# Mutational analysis of a nanobody against a RelE family toxin

The nanobody covered a largely helical face of a type II toxin-antitoxin system RelE family toxin from *Rothia nasimurium*, along with part of an adjoining strand. All structures and binding changes were computed, and none was measured in the laboratory.

Target sequence: MAYKVTLSRQAEKFLDRLLVGDRNSALDIHRALKELAENPRPIGSQKLEGSKNSYRIKVKVYRVLYRIDGDRIVVEVFKIGHRREVYRGL

Starting nanobody: EVQLQASGGGFVQPGGSLRLSCAASGSTSSLYAVGWFRQAPGKEREFVSAIIGFRPIFSYYADSVKGRFTISRDNSKNTVYLQMNSLRAEDTATYYCAPLEDLDPESEYDYWGQGTQVTVSS

Predicted structure:
Amino acid sequence: MAYKVTLSRQAEKFLDRLLVGDRNSALDIHRALKELAENPRPIGSQKLEGSKNSYRIKVKVYRVLYRIDGDRIVVEVFKIGHRREVYRGL
Amino acid sequence: EVQLQASGGGFVQPGGSLRLSCAASGSTSSLYAVGWFRQAPGKEREFVSAIIGFRPIFSYYADSVKGRFTISRDNSKNTVYLQMNSLRAEDTATYYCAPLEDLDPESEYDYWGQGTQVTVSS
């Protein structure tokens, strides 16, 4: 069962800039998003502490933070960023 | 190795529209991630738009073209399109399409091929 993957404005803008600044990493992140559509809990995904339904996956130095909405069969990617910065304001 | 060919350029008045095509003659995997770039004389080549993925599909745009340009793909024709609306003089450039997946980032000359000229002039 394939999940729909949506991006927040922050995530979309991050990938937009990354395509220019680090194209191969942007492509690796897109491959990971394709995997999330097929399996929203892949090996290496970790639930965010203190959250009901938020998770993160690692892609090189980057992190993809997302929520799973099983009722709507949607993965909401709400933040993408460098591992040192992505958790700020959470 | 140039596997993508851009076409559809021409002369158009400001405010007009043009549709560029980017056709692949090889593997459909070369269409997974396709980017449009442009270069005006005396300026650096700049990113315009990209389409990535088949399911899901993601599209990206440079700030200068957001709301005016739309990228799309027709997998049955092995072709990516760039619909350019509300054209401006500063959109005048040679437009190139290329696969974003690199075989060798240090030797990217093979990606660019021939461009297609877009000229926006009154």

The covered surface combined hydrophobic target residues (V5, L7, L15, L19, V20, L27, L33) with polar and charged ones (D16, R23, H30, R31, K34). Numbering is sequential along each chain rather than by an antibody scheme. Every mutation was in the nanobody, and each candidate was built from and compared with the current lead, initially the starting design.

## F54D and P56I

The CDR2 mutations F54D and P56I were together predicted to be strongly deleterious. F54 had made no consistent contact, whereas P56 had rested against target V5 and K34. The candidate could not be placed reliably. Losing the rigid proline may have altered the loop, but the new aspartate could also have contributed.

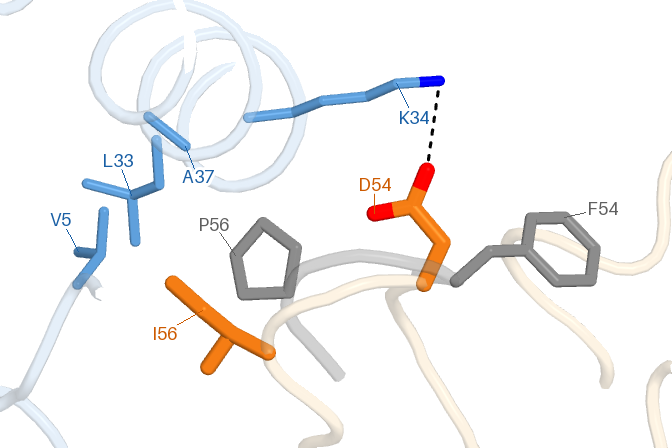
P56I and F54D near target V5, L33, K34 and A37, with old side chains in gray, new ones in orange and target residues in blue. In every panel, a dashed line is a polar contact in that particular model; only those that persist from model to model count as bonds in the text.

## Y32R and F58L

Combining Y32R in CDR1 with F58L in CDR2 gave much weaker predicted binding. Y32 had grazed target H30 and R31, and F58 had lain against V5, L7, H30 and L33. No dependable binding mode emerged. Arginine would bring positive charge near R31 and leucine would cover less surface, so either could have been responsible.

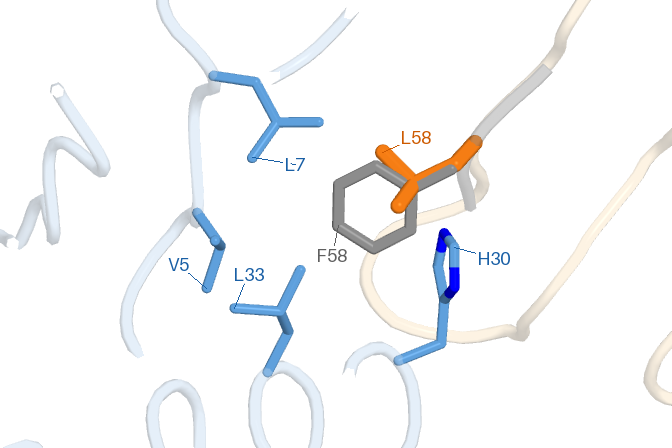
F58L, superposed on the lead's pose, with target V5, L7, H30 and L33.

## I52R and P105K

A candidate carrying I52R in CDR2 and P105K in CDR3 was predicted to bind far worse. I52 had contacted target L19, L27 and H30, while P105 had no regular partner. The complex became uncertain, plausibly because a long, charged arginine suited that greasy site poorly, although the lysine was not tested separately.

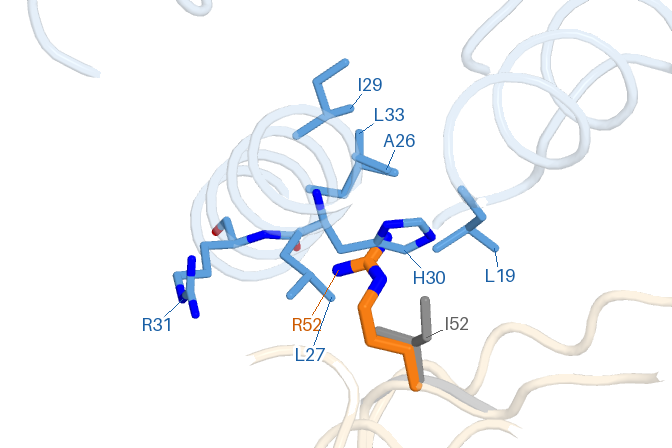
I52R, overlaid on the lead's pose, among target residues including L19, L27 and H30.

## R55I and L100W

R55I in CDR2, paired with L100W in CDR3, was predicted to be highly deleterious. R55 had only brushed target A2 and K34. L100 had nestled against R23 and L27, with a backbone hydrogen bond to R23. The candidate had no reliable placement; tryptophan may have been too bulky, though R55I could have shared the blame.

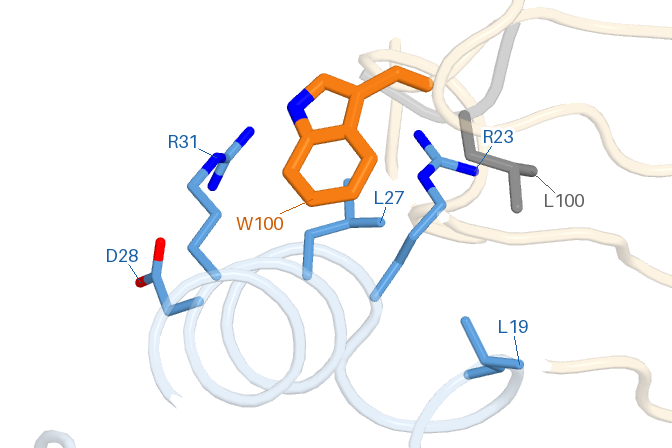
L100W, superposed on the lead's pose, near target R23, L27 and R31.

## E101M

With E101M alone in CDR3, the nanobody was predicted to bind more weakly. The glutamate had contacted target L27 and formed a salt bridge with R31, whereas methionine only skimmed both. The backbone hydrogen bond from nanobody L100 to R23 also disappeared. An uncharged side chain apparently could not make up for the lost ion pair.

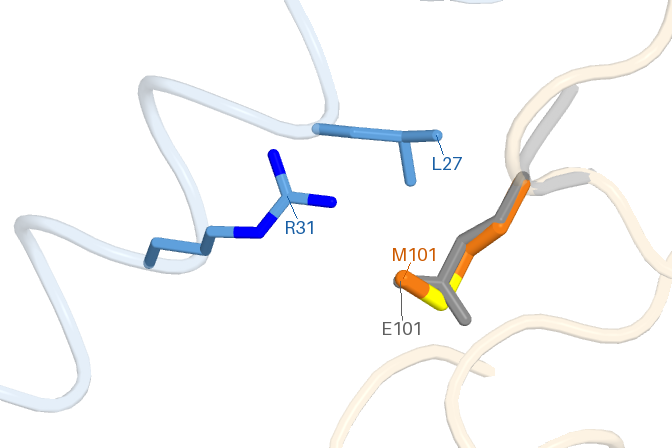
E101M beside target L27 and R31.

## D104S and P105Q

The CDR3 pair D104S and P105Q was predicted to bind more tightly and became the current lead. Neither original residue had engaged the target consistently. S104 now lightly touched target R23, Q105 had no steady partner, and the L100 backbone hydrogen bond was lost. These contacts did not explain the gain, though replacing proline may have let the loop settle differently.

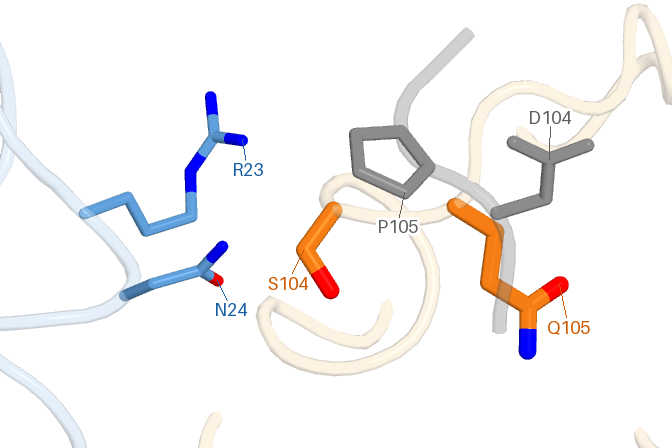
D104S and P105Q near target R23 and N24, with the previous binder overlaid on the new pose.

## Y32F

Y32F in CDR1 was predicted to be beneficial and was carried forward. Tyrosine had made only glancing contact with target H30 and R31, but phenylalanine packed against both. Removing the hydroxyl probably let the ring sit more snugly against the histidine and arginine side chains.

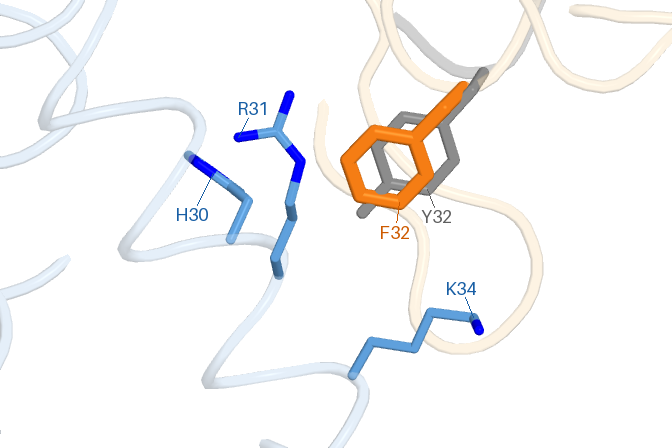
Y32F with target H30, R31 and K34.

## F32L and E101Q

Predicted binding fell sharply with F32L in CDR1 and E101Q in CDR3. The pair removed both the ring lying against target H30 and R31 and the charge that paired with R31, and the complex could not be modelled with confidence. Both mutations thus affected partners of the same arginine, but their effects could not be separated.

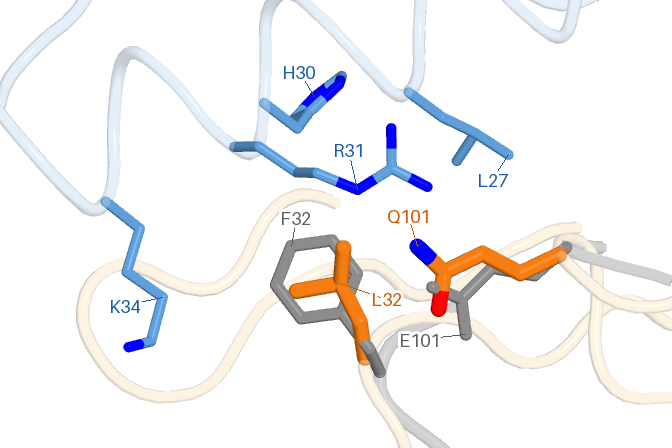
F32L and E101Q near target L27, H30, R31 and K34.

## I57Q and E106D

The candidate with I57Q in CDR2 and E106D in CDR3 was predicted to bind better and became the current lead. Neither position had a persistent target contact before or after, but nanobody P56 gained packing against target L33. The benefit may have come indirectly through loop shape and could not be assigned to either mutation.

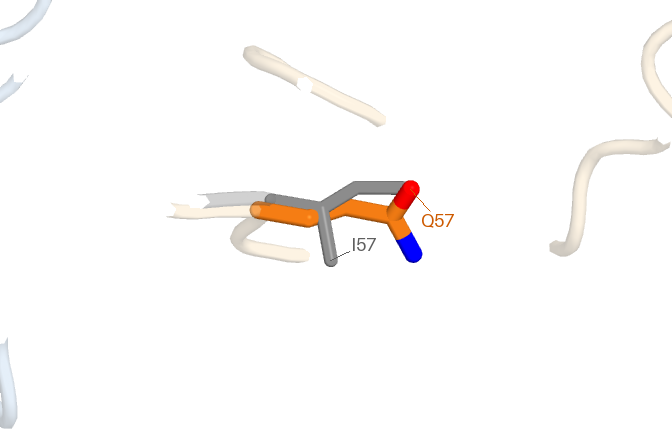
I57Q, with no target residue close enough to be drawn.

## I52E and S107V

Together, I52E in CDR2 and S107V in CDR3 were predicted to weaken binding greatly. In the current lead, I52 lay against target L19 and H30, and S107 was hydrogen-bonded to R23. No credible pose was obtained. Burying a carboxylate beside leucine and removing the serine hydroxyl were both plausible causes.

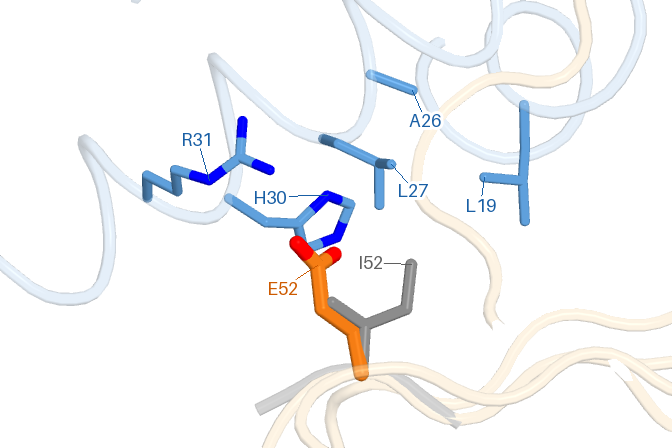
I52E, overlaid on the lead's pose, near target L19, L27 and H30.

## F32H

The CDR1 mutation F32H was predicted to bind worse. Histidine did not maintain phenylalanine's packing against target H30 and R31. Nanobody P56 also lost contact with L33, although framework Y61 gained a backbone hydrogen bond to target D16. Taken with the tyrosine result, this suggested that the site preferred a nonpolar ring.

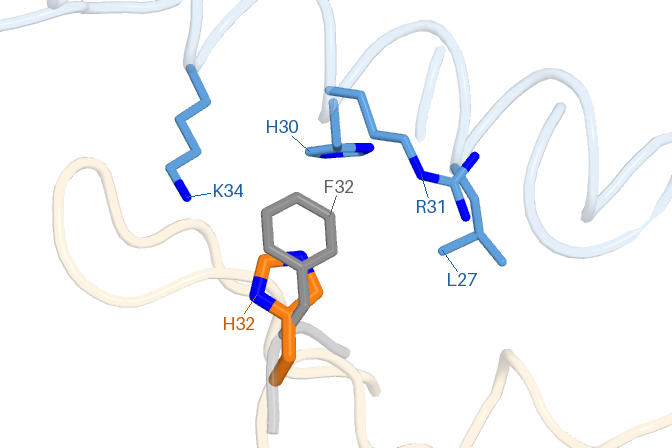
F32H with target L27, H30, R31 and K34.

## F58I

On its own, F58I in CDR2 was predicted to be severely deleterious. Phenylalanine had spanned target V5, L7, H30 and L33, and with isoleucine the binding mode was no longer well defined. Hydrophobicity alone seemed insufficient, as the shorter, branched side chain lacked the ring's reach and flat face.

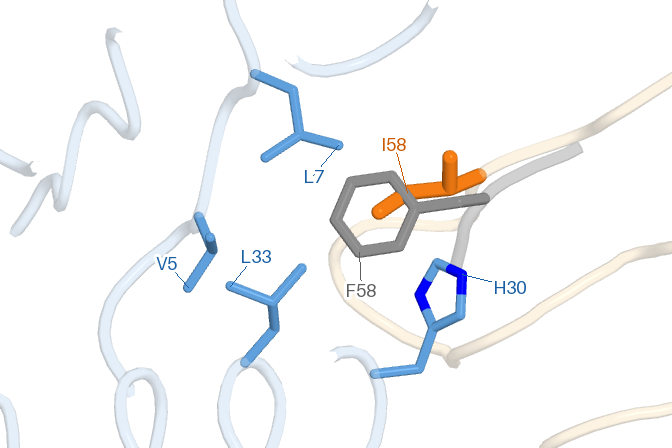
F58I with target V5, L7, H30 and L33.

## Q105S

Q105S in CDR3 was predicted to be neutral and was not adopted. In the current lead, glutamine made marginal contact with target D22, R23 and N24; serine grazed only R23. This peripheral position appeared to accept either polar side chain.

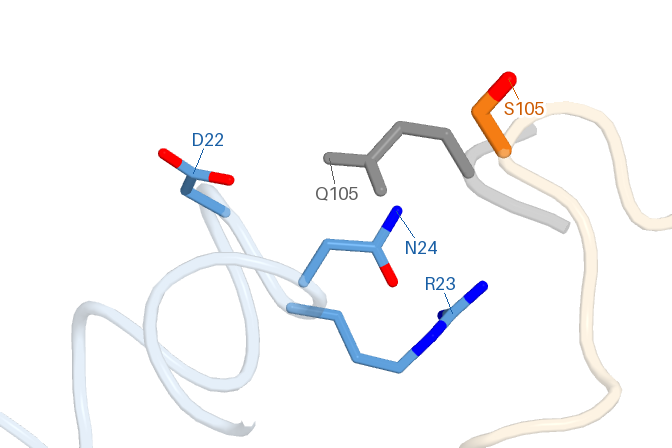
Q105S near target D22, R23 and N24.

## L100E and S104T

Introducing L100E and S104T into CDR3 gave a candidate predicted to bind much more weakly. L100 had packed against target R23 and L27, and the S104 backbone had by this stage formed a hydrogen bond to R23. The candidate's placement was unreliable. Despite the nearby arginines, glutamate may have been a poor substitute for nonpolar packing, or the branched threonine may have disturbed the loop.

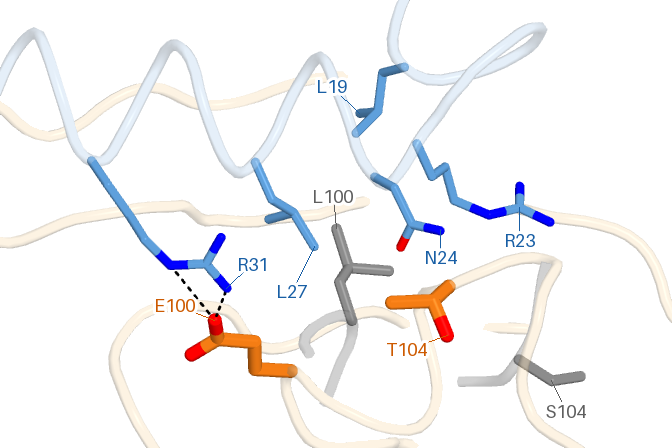
L100E and S104T near target R23, N24, L27 and R31.

## L103S and S107G

The CDR3 combination of L103S and S107G was predicted to be deleterious. Leucine's packing against target R23 dwindled to slight contact, and glycine lacked the hydroxyl that had bonded to the same residue. The S104 backbone hydrogen bond was also lost, while nanobody I52 regained contact with L27. A looser hold on R23 was the likely explanation.

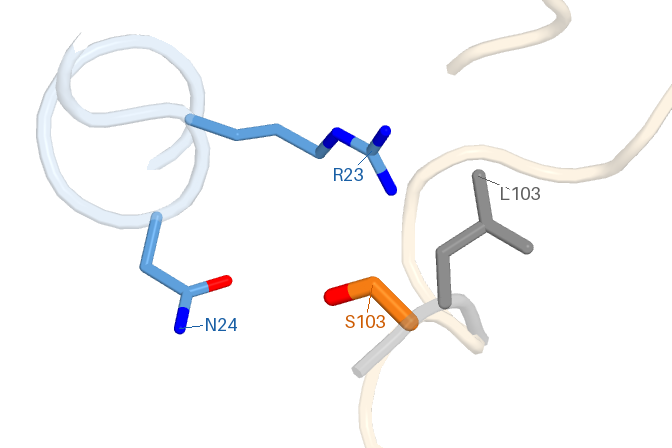
L103S beside target R23 and N24.

## F58S

With F58S in CDR2, the nanobody was predicted to bind far more weakly. Of the ring's partners, target V5, L7, H30 and L33, serine only brushed L7 and H30. Framework F47 also lost its packing against target V20. The small polar side chain presumably left the hydrophobic patch unfilled, consistent with a need for a large ring.

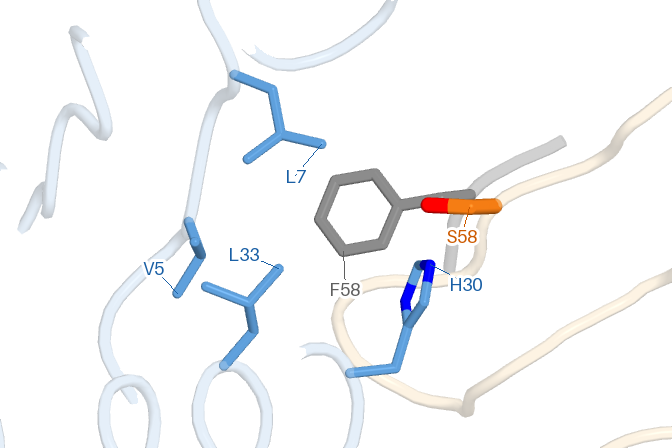
F58S with target V5, L7, H30 and L33.

## Final design

The best design carried Y32F, I57Q, D104S, P105Q and E106D. It was predicted to bind far better than the starting nanobody, with a confidently modelled interface.

Final sequence: EVQLQASGGGFVQPGGSLRLSCAASGSTSSLFAVGWFRQAPGKEREFVSAIIGFRPQFSYYADSVKGRFTISRDNSKNTVYLQMNSLRAEDTATYYCAPLEDLSQDSEYDYWGQGTQVTVSS

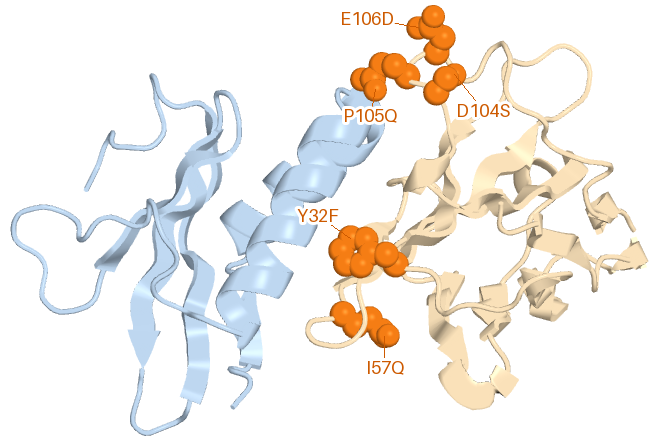
The final complex, with the target in pale blue, the nanobody in pale orange and side chains differing from the start as orange spheres.

## What the predictions favored

Single mutations gave the clearest guidance. The predictions favored a large aromatic side chain at nanobody position 58, over target V5, L7, H30 and L33; a nonpolar ring at 32, against H30 and R31; and an acidic residue at 101, paired with R31. Position 105 tolerated either glutamine or serine.

Paired mutations suggested, less firmly, keeping nanobody I52 against target L19 and H30, P56 against V5, L33 and K34, and L100 against R23 and L27. Target R23 was further held by L103 packing and by hydrogen bonds from the S104 backbone and S107.

The framework also contributed, though it was never mutated. Nanobody F47 covered target L19 and V20, Y60 lay against L15, D16 and L19 and hydrogen-bonded to H30, and K66 formed a salt bridge with D16.

The predictions argued against smaller side chains at 58, polar rings at 32 and loss of the charge at 101. More tentatively, they disfavored charge at 52, bulk or charge at 100, and trimming the side chains around target R23.